The target is a pyridoxamine 5'-phosphate oxidase Alr4036 family FMN-binding domain-containing protein from Betaproteobacteria, or possibly one domain of it.

Target sequence: MSHSPPTDQPTHARVWEELQCATQDREHEWRTPVLATTGADGSVQARTVVLRRADGEAQALTFYTDSRSPKVAQLRAAPSASLVFWSRRLNWQLRVQAAFSVQVSGPQVDAAWLAVSTSATAAADYLGAGAPGARLSDGCVAAGDRHHLAILTARVQSMDWLELSADGHRRGRLSASGVDWLVP

Starting binder sequence: QREFYQFAVRVARRALRHRPNASLIRRLYERARARLRAAGGDEDDADADADVEIDEDTAMRIRRELMQ

Folding the sequences together gives this model.
């Protein structure tokens, strides 16, 4: 009959805690959301990105990418974009609308580069001779010592949460003031 | 102080192992070495590179302290 929200109900704070956990746990499925951007021709472009930081107080999510990637030009031209997180463990989908900014230089980029450079698994990600998505037949520029790391910062505008459950799905828009319950 | 500069040398050395031509990191390495020597420290103690992966906040501190 009526649905009283118990303590296990997702809250804005609990979702931000899970986002923060995802930055620290390589097995967390929310570490690799899909980012959807608008192309210059108005088309929708989407790809997986890696969540590097989740700051609940600033309402900000941080990603690294190659500054030469088409997504960087797309976000500069059309900063409003969407992220979709899915976790089978939680049975949660989180849809995030955000305004993005791009940093390609400065102290924060330098620090991100130093941190990434201590990991062998990130070895060539931002130093490659060719831009991501470029044709291999266009030739190779010799790899230099200049990195191409860019920081994407998503300023969260809204969060739409969905829980799948055999007992009934739940959907809500999350904010600091509470949950605006929606039809699943 | 000396322990911080030893740590910074270890971090920079590991990063250069993976990315030997990274000019920013090479500058940080040389400044960390110079500061370690001025503090009476020895690079030999900064030899191990295991478990030196760092987060952004630690990297920001290293950059700020060495590039000021």
């Amino acid at each position: 009959m009526s649905h009283s929200p118990p303590t296990d109900q997702p809250t804005h704070a609990r979702v931000w805690e899970e986002l923060q956990c995802a930055t620290q746990d390589r097995e967390h499925e929310w570490r690799t959301p899909v980012l959807a951007t608008t192309g210059a021709d108005g088309s929708v472009q989407a790809r997986t990105v890696v969540l590097r930081r989740a700051d609940g107080e600033a309402q900000a999510l941080t990603f690294y990418t190659d500054s030469r990637s088409p997504k960087v030009a797309q976000l500069r031209a059309a900063p409003s974009a969407s992220l979709v997180f899915w976790s089978r463990r939680l049975n949660w989908q989180l849809r995030v609308q955000a305004a993005f900014s791009v940093q390609v230089s400065g102290p924060q980029v330098d620090a991100a580069w130093l941190a990434v450079s201590t990991s062998a698994t990130a070895a060539a990600d931002y130093l490659g001779a060719g831009a991501p998505g470029a044709r291999l037949s266009d030739g190779c520029v010799a790899a230099g010592d200049r990195h191409h790391l860019a920081i994407l910062t998503a300023r969260v505008q809204s969060m739409d949460w969905l829980e799948l459950s055999a007992d009934g799905h739940r959907r809500g828009r999350l904010s600091a003031s509470g949950v605006d319950w929606l039809v699943p | 102080q000396r322990e911080f500069y030893q740590f910074a040398v270890r971090v920079a050395r590991r990063a250069l192992r993976h990315r030997p031509n990274a000019s920013l990191i090479r500058r940080l390495y040389e400044r960390a070495r110079a500061r370690l020597r001025a503090a009476g420290g020895d690079e030999d103690d900064a030899d191990a590179d295991a478990d030196v992966e760092i987060d952004e906040d630690t990297a920001m501190r290293i950059r700020r302290e060495l590039m000021q």

All structures and binding outcomes here are predicted from models of the complex, not measured.

## Variant 1

In the starting binder, the first parent, His18 rests against target Thr118 and Ala120, Ile25 against Trp113 and Leu114, and Ile62 against Leu114. Does p.His18Ile/p.Ile25Leu/p.Ile62Tyr improve binding?

Result: No, a large regression is predicted, and the parent stays. The model cannot place the binder reliably. Reshaping two side chains that meet target Leu114 may spoil the fit, but no single swap can be blamed.

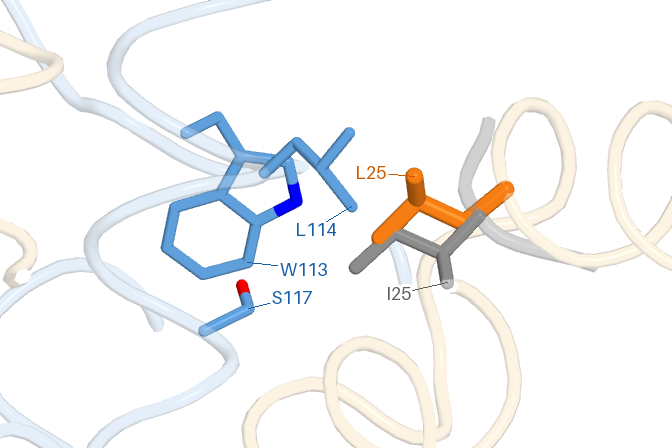
The p.Ile25Leu swap, overlaid on the parent's pose near target Trp113, Leu114 and Ser117, with the old side chain gray, the new one orange and target residues blue. Only one of the repeated predictions is pictured each time, with dashes for its possible hydrogen bonds; the text goes by what most predictions agree on, which may be fewer bonds.

## Variant 2

Binder His18 touches target Thr118 and Ala120, Asn21 lies against Asp145, and Ala22 grazes Trp113 and Asp145. How would p.His18Asn/p.Asn21Gly/p.Ala22Asp change the interaction?

Result: It is predicted to strengthen it, and this variant becomes the parent. Asn18 hydrogen-bonds to the backbone of target Ser117 and Thr118, Asp22 hydrogen-bonds to Trp113, and Gly21 makes no lasting contact. Short polar side chains probably suit these exposed bonding groups, though the swaps share the credit.

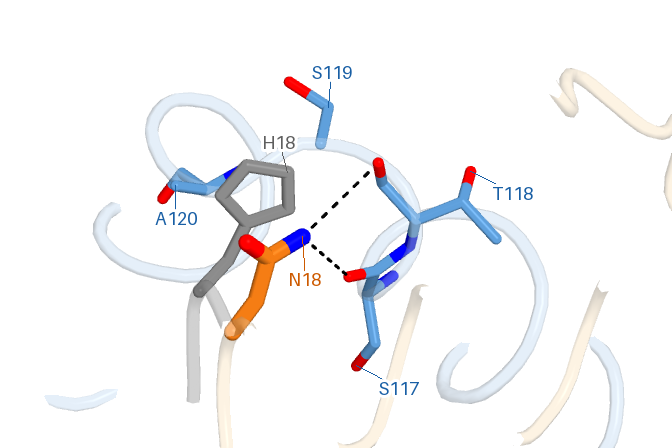
The p.His18Asn swap beside target Ser117, Thr118, Ser119 and Ala120.

## Variant 3

Binder Ile54 meets target Ala115, Met60 covers Pro107 and Ala111, and Glu56 brushes several residues, including Tyr64. Is p.Ile54Leu/p.Glu56Asn/p.Met60Gln a better, worse or equivalent binder?

Result: A far worse binder by prediction, so the parent stays. No dependable complex emerges. Polar glutamine may be a poor substitute for methionine over a nonpolar patch, and losing the charge at binder position 56 may also matter.

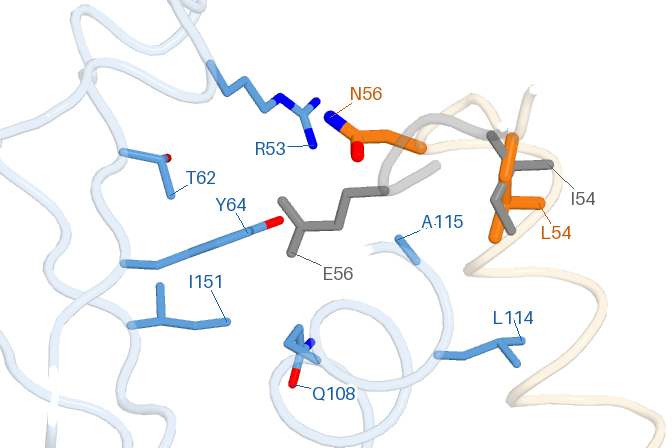
The p.Glu56Asn/p.Ile54Leu swaps, overlaid on the parent's pose near target Arg53, Tyr64, Leu114 and Ala115.

## Variant 4

Binder Val11 and Ala59 both touch target Leu114, with Ala59 also meeting Ala111. Binder Arg63 lies against Pro107 and forms a salt bridge with Asp110. Does p.Val11Tyr/p.Ala59Gly/p.Arg63Lys weaken binding?

Result: Yes, severely in the prediction, and the parent is kept. The binder's placement becomes uncertain. Lysine preserves the charge, but tyrosine may crowd target Leu114, while glycine removes a packing methyl group and tends to loosen helices.

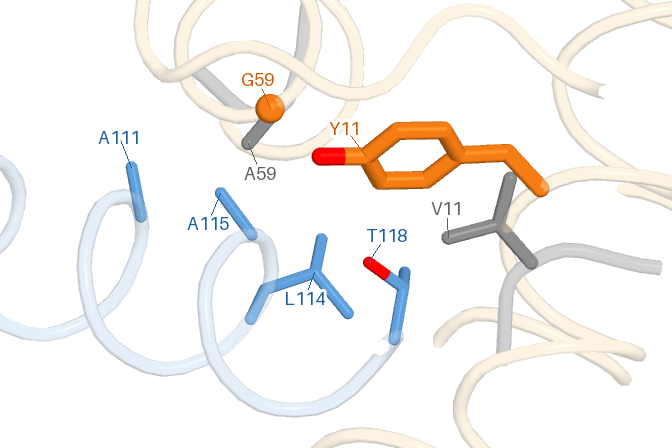
The p.Val11Tyr/p.Ala59Gly swaps beside target Ala111, Leu114, Ala115 and Thr118.

## Variant 5

Binder Asp22 hydrogen-bonds to target Trp113, Ala59 sits against Ala111 and Leu114, and Arg63 pairs with Asp110. Does p.Asp22Met/p.Ala59Met/p.Arg63Asn disrupt association with the target?

Result: Yes, the model predicts heavy disruption and finds no convincing arrangement. The parent stays. Methionine cannot reproduce aspartate's hydrogen bond, asparagine cannot form a salt bridge, and binder position 59 may lack room for a long side chain.

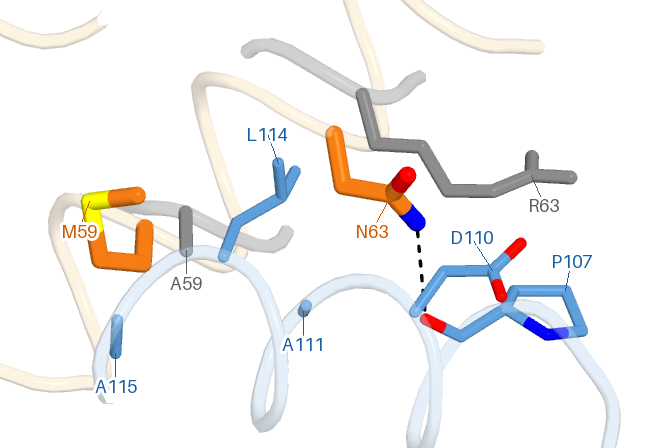
The p.Ala59Met/p.Arg63Asn swaps beside target Pro107, Asp110, Ala111 and Leu114.

## Variant 6

Binder Ala12 has no consistent contact with the target, while Ile54 rests on target Ala115. Does p.Ala12Val/p.Ile54Val represent an improvement in binding?

Result: Yes, an improvement is predicted, and both swaps carry forward. Val12 just reaches target Leu114, and Val54 still meets Ala115. Binder Glu53 gains contact with target Thr118, and Glu56 with Ala111 and Ala112, while some contacts with Leu114 and one of binder Asn18's hydrogen bonds drop out. The binder may be settling differently, but this mixed exchange does not clearly explain the gain.

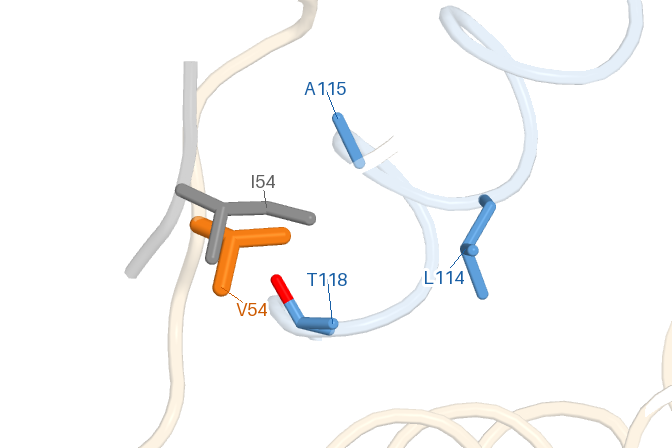
The p.Ile54Val swap beside target Leu114, Ala115 and Thr118.

## Variant 7

Binder Arg14 hydrogen-bonds to the backbone of target Thr118, Ile25 touches Trp113, and Glu56 hydrogen-bonds to Tyr64. How would p.Arg14Leu/p.Ile25Gln/p.Glu56Lys change the interaction?

Result: It is expected to weaken it greatly, leaving the parent in place. The model settles on no trustworthy complex. Leucine's side chain cannot hydrogen-bond, and lysine reverses the charge at position 56, so two polar anchors are probably lost together.

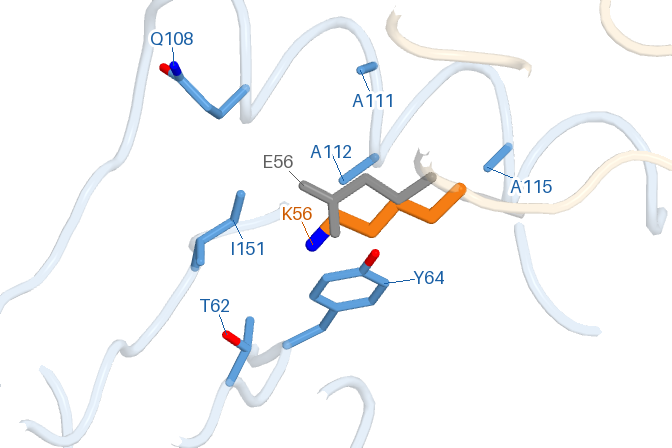
The p.Glu56Lys swap, overlaid on the parent's pose near target Tyr64, Ala111 and Ala112.

## Variant 8

Binder Ala15 sits against target Ser117, Glu56 bonds to Tyr64, and Met60 spans Pro107, Gln108 and Ala111. Is p.Ala15Leu/p.Glu56Gln/p.Met60Pro better, worse or equivalent?

Result: A much worse binder is predicted, with no reliable placement, and the parent stays. Proline may distort the binder's fourth helix, and leucine may be too large beside target Ser117. Either could mask the effect of neutralizing binder Glu56.

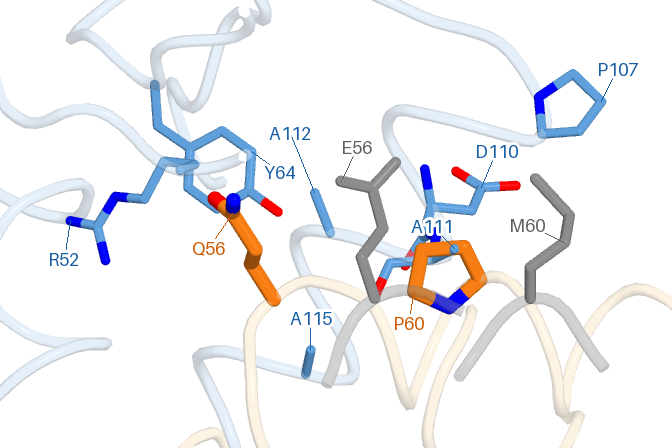
The p.Glu56Gln/p.Met60Pro swaps, overlaid on the parent's pose near target Tyr64, Pro107 and Ala111.

## Variant 9

In the binder's second helix, Ile25 leans on target Trp113 and Leu28 only skims Leu114. Does p.Ile25His/p.Leu28Phe weaken binding?

Result: No, predicted binding looks about the same, and the parent is retained. His25 touches target Trp113 and Leu114, and Phe28 rests on Leu114. The rings appear to fit, but gains may be offset elsewhere, as binder Glu53 leaves target Thr118 and Glu56 leaves Ala111.

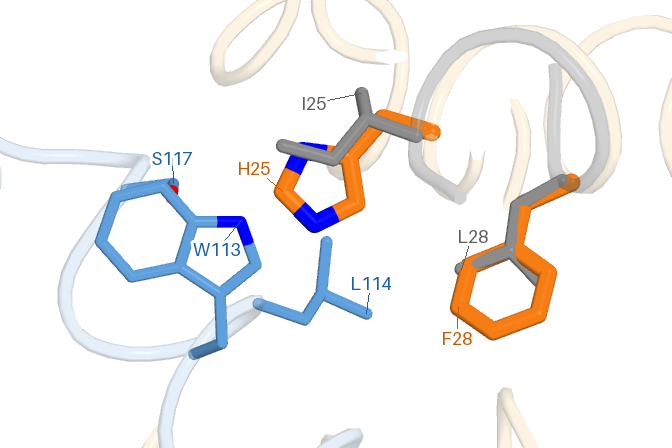
The p.Ile25His/p.Leu28Phe swaps beside target Trp113, Leu114 and Ser117.

## Variant 10

Binder Ala15 meets target Ser117, Ile25 meets Trp113, and Glu56 bonds to Tyr64 while touching Ala111 and Ala112. Does p.Ala15Met/p.Ile25Leu/p.Glu56Arg disrupt association?

Result: Yes, the predicted disruption is severe, and the parent stays. No credible complex forms in the model. Binder position 15 again receives a bulky residue, and a positive charge at 56 may be repelled by target Arg52 and Arg53 nearby.

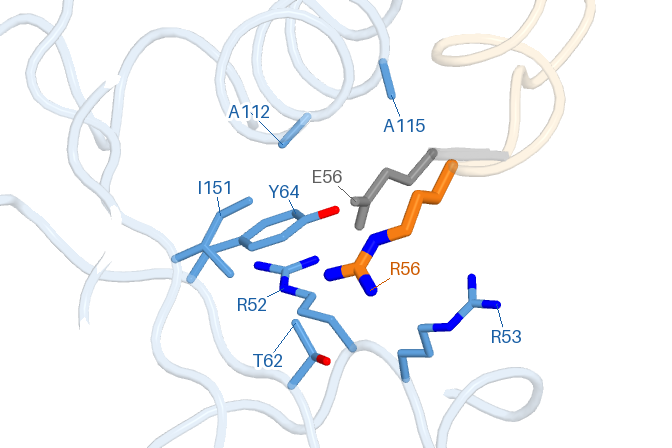
The p.Glu56Arg swap, overlaid on the parent's pose near target Arg52, Arg53 and Tyr64.

## Variant 11

Binder Asp22 lies against target Trp113 and hydrogen-bonds to it, while Asp57 forms a salt bridge with target Arg53. Does p.Asp22Ala/p.Asp57Glu improve binding?

Result: No, a regression is predicted, so the parent is kept. Ala22 loses the hydrogen bond and hardly reaches the tryptophan. Glu57 disengages, although binder Glu56 takes over the salt bridge. Because that pairing is replaced, the lost bond to target Trp113 seems the likelier cost.

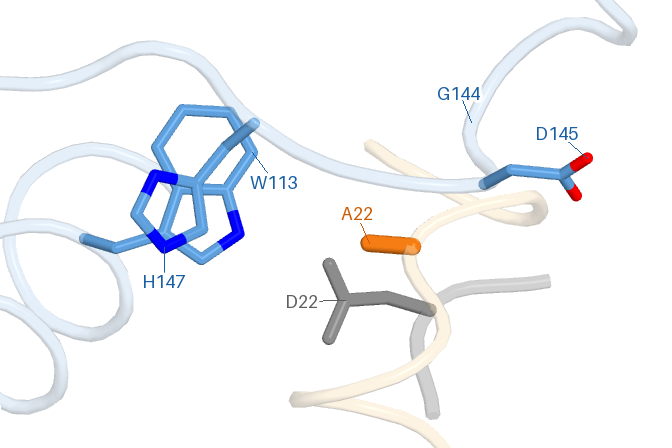
The p.Asp22Ala swap beside target Trp113, Gly144, Asp145 and His147.

## Variant 12

Binder Arg19 lies along target Trp113 and Leu127, Asp44 has no regular target contact, and Arg63 touches Pro107 and pairs with Asp110. How would p.Arg19Ala/p.Asp44Pro/p.Arg63Tyr change the interaction?

Result: The model predicts a stronger interaction, and this variant becomes the parent. Tyr63 rests on target Pro107 and Asp110, replacing the salt bridge with a hydrogen bond. Ala19 keeps only faint contact, Pro44 has none that lasts, and binder Ile25 regains target Leu114. An aromatic ring against proline plausibly helps, though the two loop swaps may contribute by shaping the binder.

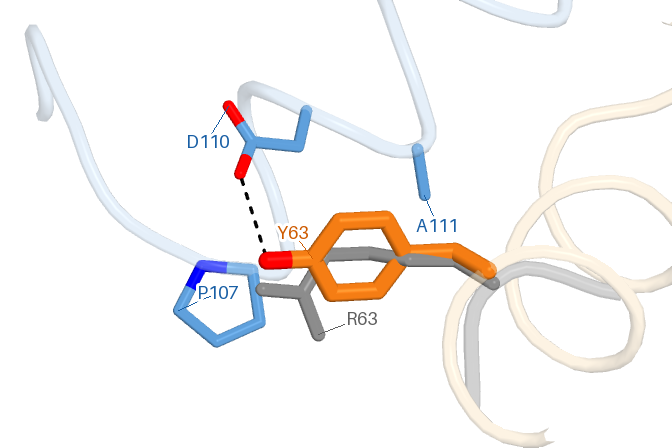
The p.Arg63Tyr swap beside target Pro107, Asp110 and Ala111.

## Variant 13

Binder Arg14 bonds to the backbone of target Thr118, Glu53 touches Thr118 and Ser119, and Tyr63 bonds to Asp110. Is p.Arg14Ser/p.Glu53Met/p.Tyr63Glu better, worse or equivalent?

Result: A worse binder in the prediction, so the parent stays. Met53 preserves the old contacts, but Ser14 loses the hydrogen bond, apparently for lack of reach. Glu63 puts a negative charge beside target Asp110, which probably repels it.

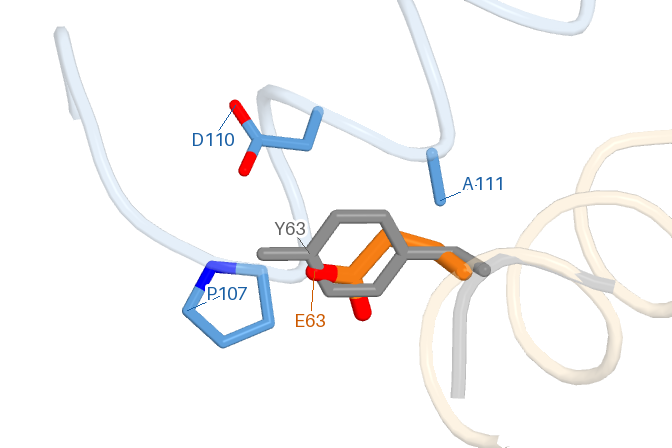
The p.Tyr63Glu swap beside target Pro107, Asp110 and Ala111.

## Variant 14

Binder Glu53 rests on target Thr118 and Ser119, and Ala59 nestles among Ala111, Leu114 and Ala115. Does p.Glu53Arg/p.Ala59Ile weaken binding?

Result: Yes, weaker binding is predicted, and the parent stays. The binder's new Arg53 holds no contact. Ile59 keeps target Leu114 and Ala115 but loses Ala111, while binder Glu56 leaves Ala112 and Met60 leaves Gln108. The branched side chain may shift the binder's helix out of its close fit.

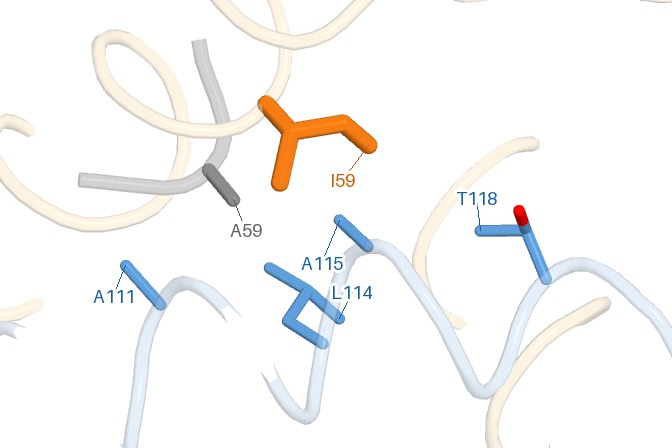
The p.Ala59Ile swap beside target Ala111, Leu114, Ala115 and Thr118.

## Variant 15

Binder Leu28 lightly touches target Leu114, and Ala59 contacts Ala111, Leu114 and Ala115. Does p.Leu28Phe/p.Ala59Gly disrupt association?

Result: Yes, association is predicted to suffer, and the parent is kept. Phe28 reaches target Leu114, but Gly59 makes only glancing contact, and binder Tyr63 loses its hydrogen bond to target Asp110. Since Phe28 was tolerated alongside His25, the missing methyl group at 59 is the stronger suspect.

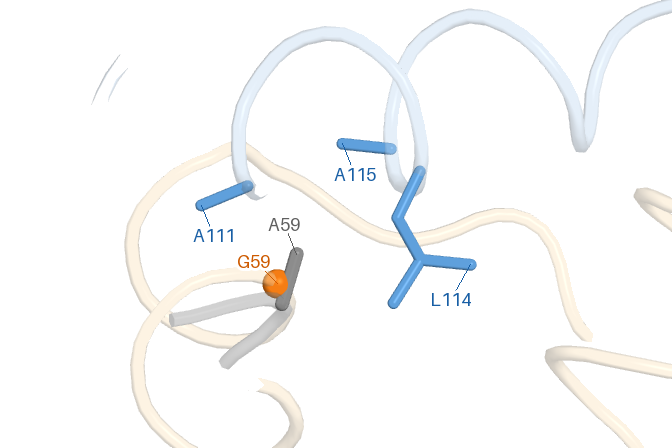
The p.Ala59Gly swap beside target Ala111, Leu114 and Ala115.

## Variant 16

Binder Leu24 touches target Asp110, Glu56 bonds to Tyr64, and Tyr63 covers Pro107 and bonds to Asp110. Does p.Leu24Phe/p.Glu56Pro/p.Tyr63Asn improve binding?

Result: No, the model predicts a regression, and the parent stays. Phe24 still meets target Asp110, but Pro56 and Asn63 only graze the surface. Proline has no side-chain hydrogen-bonding group and asparagine is probably too short, so losing both bonds is a likely cause.

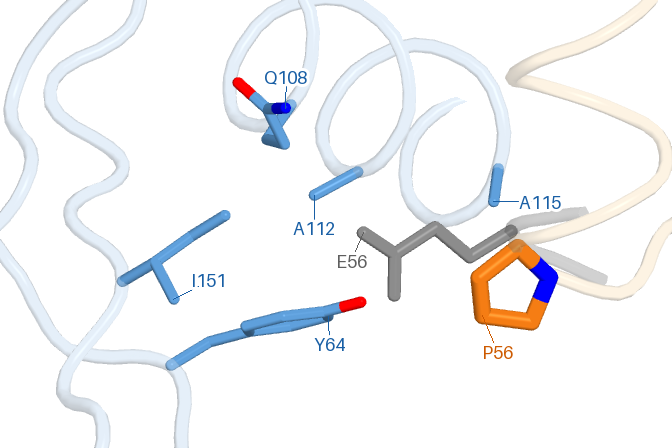
The p.Glu56Pro swap beside target Tyr64, Gln108, Ala112 and Ala115.

## What the target wants

The best design is variant 12, which also carries the swaps of variants 2 and 6. It is predicted to bind far better than the start, with a confidently modelled interface.

Final binder sequence: QREFYQFAVRVVRRALRNAPGDSLIRRLYERARARLRAAGGDEPDADADADVEVDEDTAMRIYRELMQ

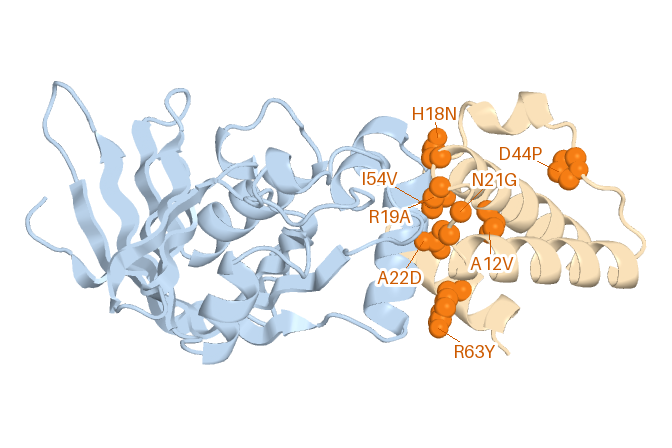
The whole final complex, with the target pale blue, the binder pale orange and side chains that differ from the start as orange spheres.

The interface centres on the target's helical stretch from Pro107 to Thr118. The predictions favor nonpolar binder residues around target Leu114: Val11, Ile25, Ala59 and Ile62, with Met60 covering target Pro107 and Ala111. Alanine appears to be the right size at binder position 59, and small residues seem preferred at 15. Rings at 25 and 28 are tolerated together, without predicted gain.

Around this core, the models favor well-placed polar groups. Binder Arg14 and Asn18 bond to the target backbone at Ser117 and Thr118, Asp22 to Trp113, Glu56 to Tyr64, and Asp57 to Arg53. Position 63 seems to suit a large side chain that covers target Pro107 and donates a hydrogen bond to Asp110, as tyrosine does.

The predictions argue against bulk at binder positions 15 and 59, glycine at 59, a short or acidic residue at 63, and giving up Asp22, Glu56 or Met60. Every variant changes several residues at once, so these preferences remain inferences.